Mutations in a nanobody against glucosamine--fructose-6-phosphate aminotransferase

The starting design is a 125-residue nanobody that sits mainly on the strands of its target, glucosamine--fructose-6-phosphate aminotransferase from Pseudomonadota, possibly represented here by one domain.

Target: MSEKFPMILLPASVGAWGADAFSSTLKAELERLRSDVLPIAHAVGAGNRLDDSDLGIIVNEVRSDESRIYARVGVFFAEIIDCVTCGGGSGMRDEAYCELSVTIDRATGEAGFVPL

Starting design: QVQLVESGGGLVQAGGSLRLSCAASGRTSKIRAMGWFRQAPGKEREFVAAIIRLIGETYYADSVKGRFTISRDNAKNTVYLQMNSLKPEDTAVYYCAASTEYTDELDLESKYAYWGQGTQVTVSS

In silico complex, binder last:
Amino acid sequence: MSEKFPMILLPASVGAWGADAFSSTLKAELERLRSDVLPIAHAVGAGNRLDDSDLGIIVNEVRSDESRIYARVGVFFAEIIDCVTCGGGSGMRDEAYCELSVTIDRATGEAGFVPL
Amino acid sequence: QVQLVESGGGLVQAGGSLRLSCAASGRTSKIRAMGWFRQAPGKEREFVAAIIRLIGETYYADSVKGRFTISRDNAKNTVYLQMNSLKPEDTAVYYCAASTEYTDELDLESKYAYWGQGTQVTVSS
């Protein structure tokens, strides 16, 4: 595990804080990041592959304090179950889901993600 | 395509109960949520209830909370609306709808790609 996390910024979401469009803005920004950034691999079964090509985000809860925005988000994606008896390379696609805690610095837009 | 077929409508006395069903067929794997809307004569169609297929999260209009319950049977691609403590103002055509989007804005008609023909519910006083 790296001691240093890549800095991820959510500038559109920070800019939308306090507006009606905040949740839809956060959803869109997170969907663009996909599994390269979002820590969702733990929701995939052992030996299965993660498929984030149709990833969806639902913003469940949002709160803030003076310095940070906190969001609980649901992440919908897929896993590919390789089928030894299927005789091919495609495997079976199954729906996957997990929740993340998102923390956003209101001054900088820096974001952190914690699996729930 | 997806087809939605409602059933279970009818005439019931105030205070009574009805259970609506909506069966989905066709390419149902893309359905992310299903819901119910209703339209009374001379009024705009309004949201009643919705459920996210995968996780079972439910949403209700304030006017029906505590009286109506939406549920799903994913194996049958079917959702149900249990309507209790019915009032004359619940009289409407009830429409089943299906969304292909992951969203919590399930009270918006624009989020639903597929619609049933509707079933009449009439509540007499």

Numbering runs sequentially along each chain, without an antibody scheme. In the binder's CDR2 loop, Ile52, Leu54 and Ile55 gather around target Phe76, while Arg53 forms a salt bridge with target Glu95. From CDR3, Tyr102 also meets Phe76, and Asp104 rests on target Ile58. Arg32 in CDR1 pairs with target Asp54. All structures and binding outcomes here come from computation, not experiment.

1. Problem: What happens with isoleucine in place of the binder's Arg53 and arginine in place of its Tyr102? Solution: The result is a large predicted loss. Arg53 pairs with target Glu95, while Tyr102 makes a backbone hydrogen bond to target Lys27 and lies against Gly56, Ile58 and Phe76. Removing a salt bridge and putting charge on a nonpolar patch could both hurt, but the variant has no reliable pose to confirm either.

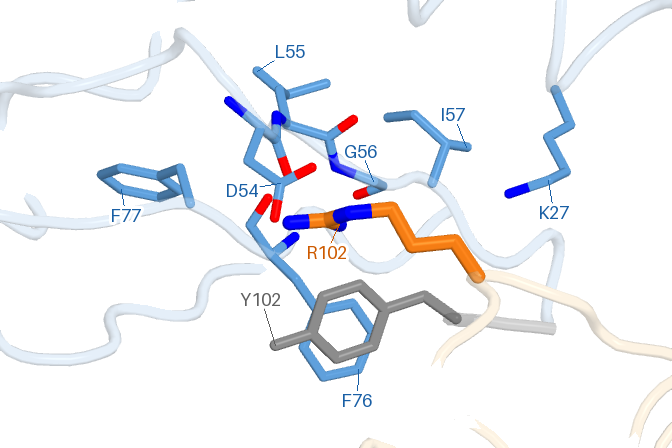
Arginine (new, orange) in place of Tyr102 (old, gray), overlaid on the earlier pose near target Lys27, Gly56 and Phe76 (blue). The close-ups each come from a single predicted structure, whose polar contacts are dashed; the text goes by what most predictions agree on, which may be fewer bonds.

2. Problem: How about histidine in place of Leu54 and isoleucine in place of Tyr102? Solution: The pair is predicted to destabilize the complex severely, leaving its arrangement uncertain. Leu54 touches target Phe76 and Glu95, so both mutations alter partners of Phe76. Histidine may be too polar, or isoleucine a poor substitute for a flat ring.

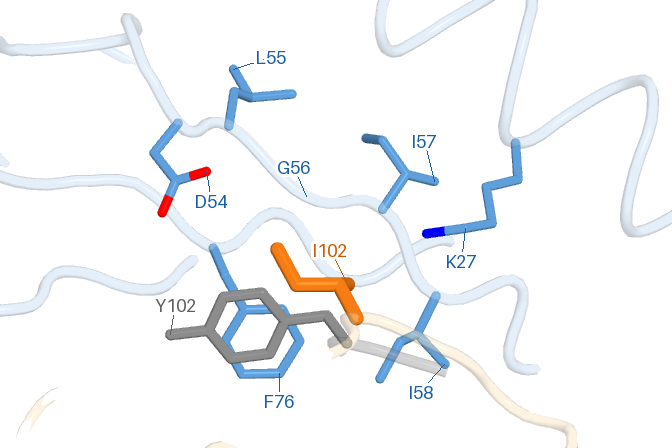
Isoleucine in place of Tyr102, overlaid near target Gly56, Ile58 and Phe76.

3. Problem: What follows from asparagine in place of Ile55 and glutamate in place of Tyr102? Solution: A large loss is predicted, with no dependable binding position. Ile55 lies against the rings of target Phe76 and Tyr97. Both mutations bring polar groups to a greasy surface, a plausible cost that cannot be divided between them.

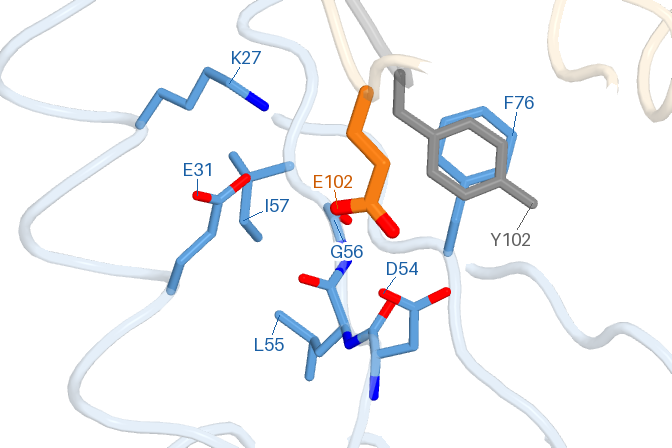
Glutamate in place of Tyr102, overlaid near target Lys27, Glu31 and Phe76.

4. Problem: What do histidine in place of Ser29, in CDR1, and alanine in place of Thr103, in CDR3, do? Solution: Together they are predicted to be very damaging. Ser29 has no lasting target contact, and Thr103 only grazes target Ile58. These contacts do not explain why the variant lacks a settled pose.

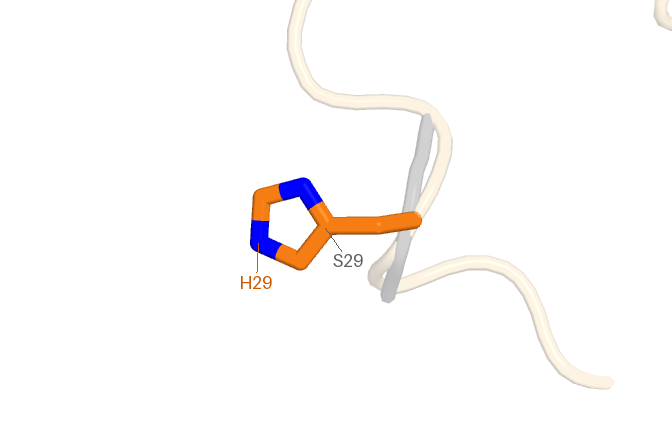
Histidine in place of Ser29, overlaid with no target residue close enough to draw.

5. Problem: How does glutamate in place of Asp104 fare? Solution: It brings a large predicted loss. Aspartate rests on target Ile58, whereas the variant cannot be placed reliably. Glutamate keeps the charge and adds a methylene group, so the longer acid may fit poorly against this strand.

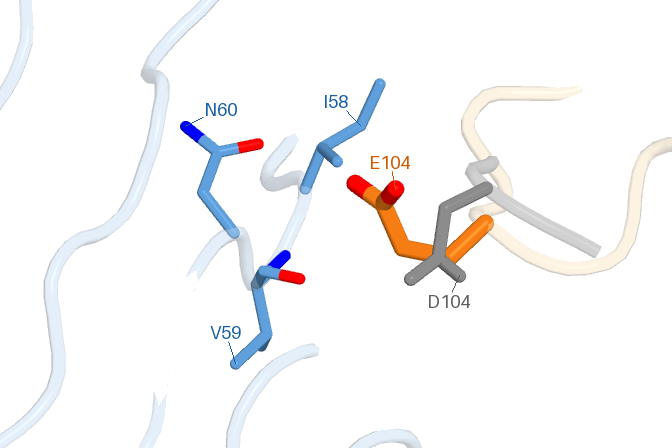
Glutamate in place of Asp104, overlaid near target Ile58, Val59 and Asn60.

6. Problem: What about valine in place of Ile55? Solution: This mutation is predicted to destabilize the complex greatly, and the new contacts are uncertain. Valine is still hydrophobic and branched but has one carbon fewer, which suggests that isoleucine's reach toward target Phe76 and Tyr97 matters.

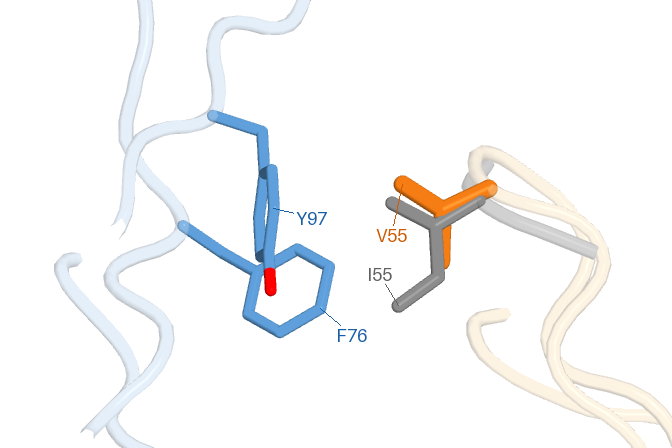
Valine in place of Ile55, overlaid near target Phe76 and Tyr97.

7. Problem: What comes of glutamate in place of Arg32 and serine in place of Asp104? Solution: The predicted loss is large, and no trustworthy pose emerges. Reversing the charge at position 32 could turn the salt bridge with target Asp54 into repulsion, while the smaller serine may lose touch with target Ile58. Neither effect is isolated.

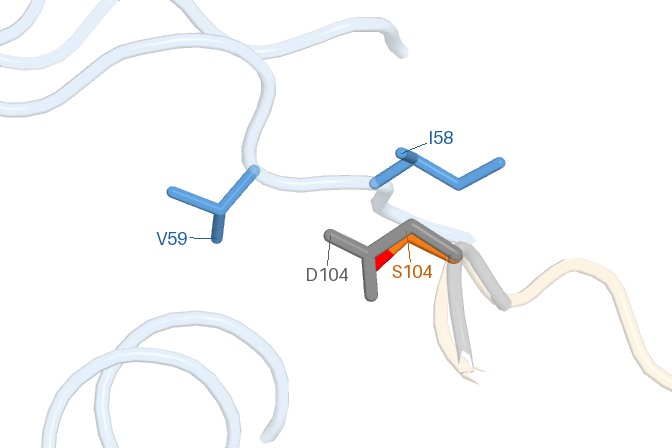
Serine in place of Asp104, overlaid near target Ile58 and Val59.

8. Problem: How does CDR3 respond to isoleucine in place of Thr103 and histidine in place of Asp104? Solution: The combination is predicted to be highly damaging. Both original residues lie by target Ile58, and both replacements are bulkier. Crowding is possible, though there is no credible pose in which to check it.

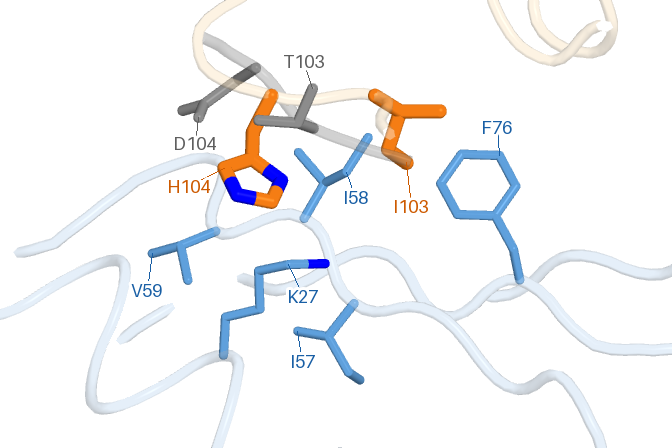
Isoleucine in place of Thr103 and histidine in place of Asp104, overlaid near target Ile58 and Val59.

9. Problem: What does histidine in place of Tyr102 do alone? Solution: It gives a large predicted loss, with the binder's placement unresolved. Histidine keeps an aromatic ring, but this smaller, more polar one may cover target Gly56, Ile58 and Phe76 less well.

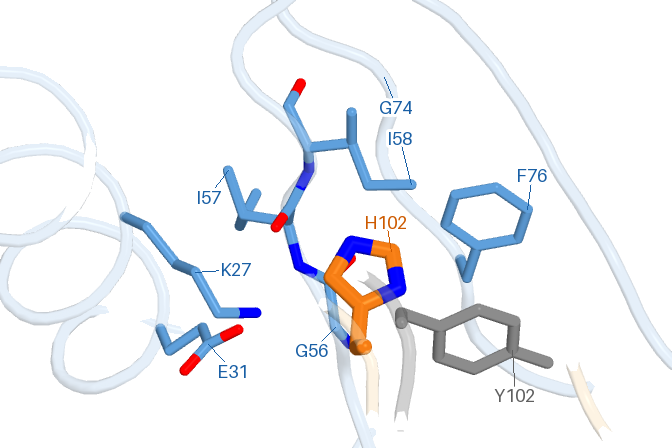
Histidine in place of Tyr102, overlaid near target Gly56, Ile58 and Phe76.

10. Problem: What is the effect of tryptophan in place of Ile55? Solution: It is predicted to be severely damaging, and no clear pose results. The broad indole may not fit where isoleucine meets target Phe76 and Tyr97. Since valine also loses, shape appears to matter here beyond hydrophobicity.

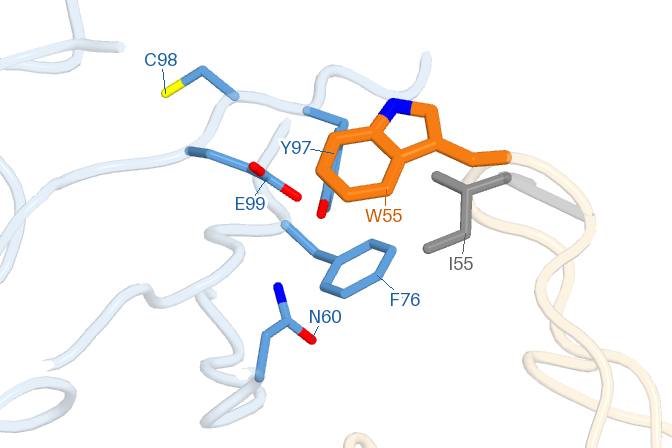
Tryptophan in place of Ile55, overlaid near target Phe76 and Tyr97.

11. Problem: What happens with asparagine in place of Asp104? Solution: The result is a large predicted gain. Where aspartate simply rests on target Ile58, asparagine forms a hydrogen bond to the backbone of target Val59. Its amide is similar in size but neutral and able to donate hydrogen bonds, which probably suits an exposed strand backbone. This variant becomes the working design.

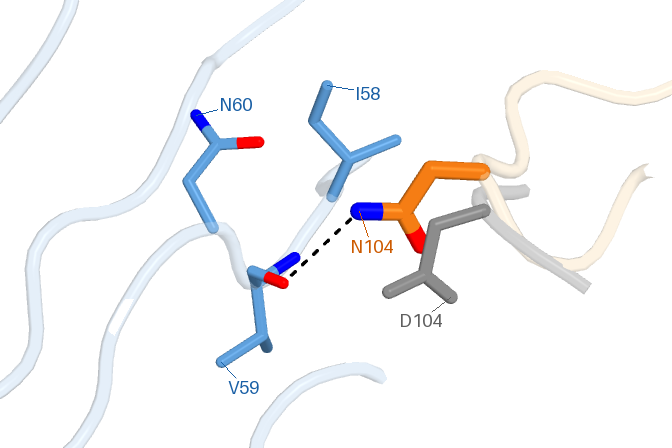
Asparagine in place of Asp104, beside target Ile58, Val59 and Asn60.

12. Problem: How does lysine in place of Leu108, in CDR3, fare? Solution: It is predicted to be tolerated, with essentially no change. Neither side chain keeps in touch with the target, which probably explains the indifference. The working design retains leucine.

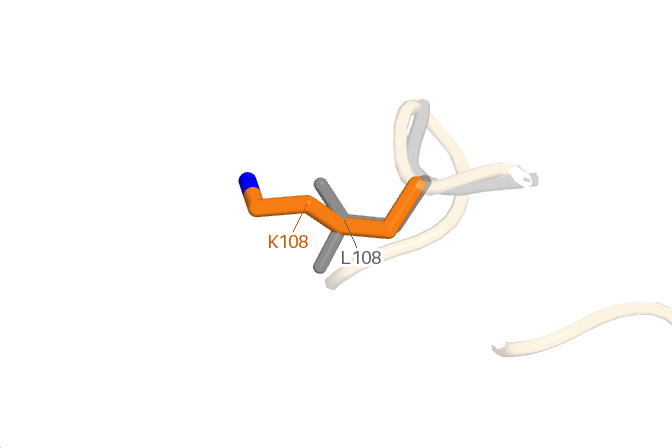
Lysine in place of Leu108, with no target residue close enough to draw.

13. Problem: What follows from glycine in place of Ala33, in CDR1, and arginine in place of Glu57, in CDR2? Solution: The pair is predicted to stabilize the complex. Glu57 has no regular partner, but Arg57 forms a salt bridge with target Glu99 and a hydrogen bond to target Asn60, despite the like charge of target Arg72 nearby. Position 33 has no persistent contact either way. Arginine offers the likelier explanation, although its share is not isolated. Both mutations enter the working design.

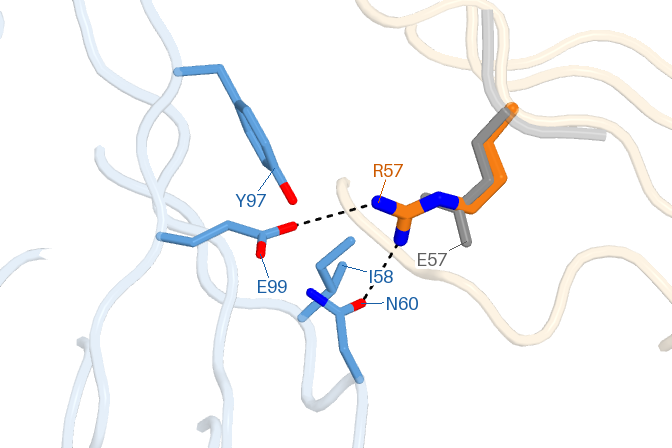
Arginine in place of Glu57, beside target Asn60, Tyr97 and Glu99.

14. Problem: What about glutamate in place of Arg57 and aspartate in place of Asn104? Solution: This double reversion is a large predicted loss. Position 57 gives up target Asn60 and Glu99, and position 104 trades its bond to target Val59 for contact with Ile58. Binder Arg32 also comes near the like-charged target Arg93. Gly33 remains, so it apparently cannot sustain the gains alone.

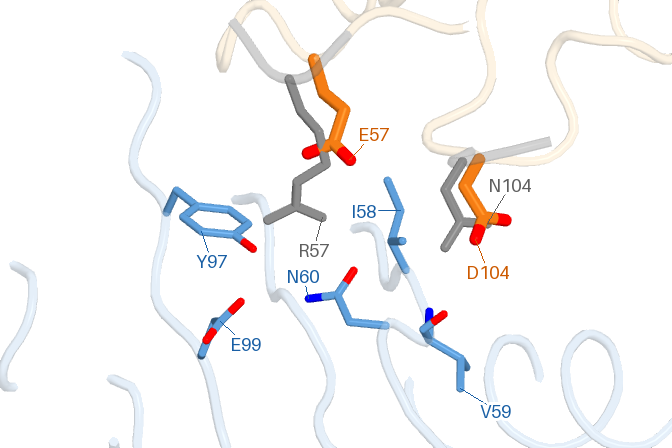
Glutamate in place of Arg57 and aspartate in place of Asn104, with target Val59, Asn60 and Glu99.

15. Problem: How does CDR2 respond to phenylalanine in place of Ile52 and valine in place of Leu54? Solution: The mutations are predicted to destabilize the complex substantially. Phe52 keeps target Phe76 and adds Ile58, while Val54 still meets target Phe76 and Glu95. The contacts alone do not account for the loss, though the fit may be poorer.

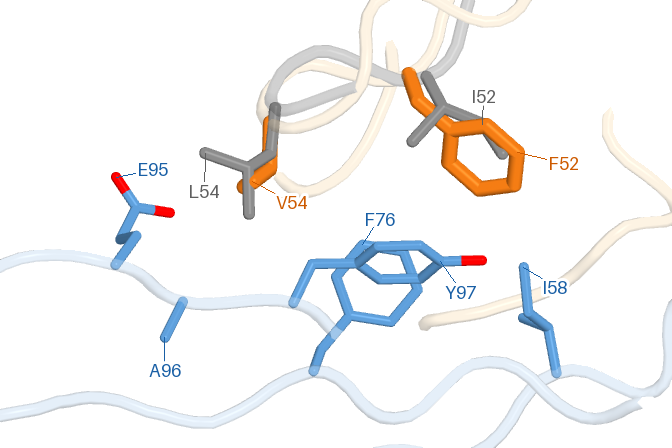
Phenylalanine in place of Ile52 and valine in place of Leu54, with target Ile58, Phe76 and Glu95.

16. Problem: What comes of glutamine in place of Tyr102? Solution: It is a predicted loss. Like tyrosine in the working design, glutamine makes the backbone hydrogen bond to target Lys27 and touches Gly56 and Phe76. With the partners unchanged, the difference may lie in the ring's broader, more rigid surface. Tyrosine stays.

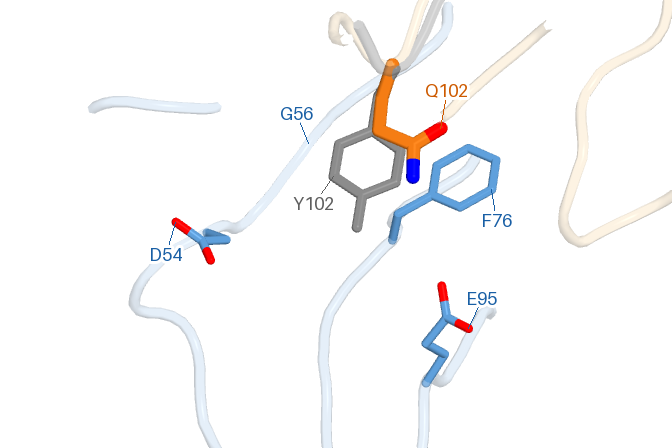
Glutamine in place of Tyr102, beside target Gly56 and Phe76.

The best design overall is variant 13, with glycine in place of Ala33, arginine in place of Glu57 and asparagine in place of Asp104. It is a large predicted gain over the start, and its interface is modelled with confidence.

Final design: QVQLVESGGGLVQAGGSLRLSCAASGRTSKIRGMGWFRQAPGKEREFVAAIIRLIGRTYYADSVKGRFTISRDNAKNTVYLQMNSLKPEDTAVYYCAASTEYTNELDLESKYAYWGQGTQVTVSS

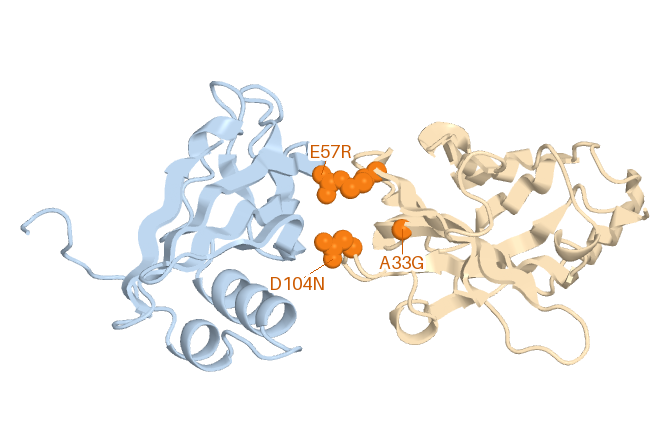
The final complex, with the target pale blue, the binder pale orange and side chains that differ from the start as orange spheres.

Against this target, the predictions favor a closely fitted nonpolar cluster around target Phe76: binder Ile52, Leu54 and Ile55, together with the ring of Tyr102. Around it, they favor binder arginines at 32, 53 and 57 facing target Asp54, Glu95 and Glu99, and a compact, neutral amide at 104 bonding to the backbone of target Val59. Single mutations support the choices at 55, 102 and 104, while the others rest on contacts and paired mutations. The predictions argue against shrinking or enlarging Ile55, replacing Tyr102, putting an acid at 104, or giving up the salt bridges.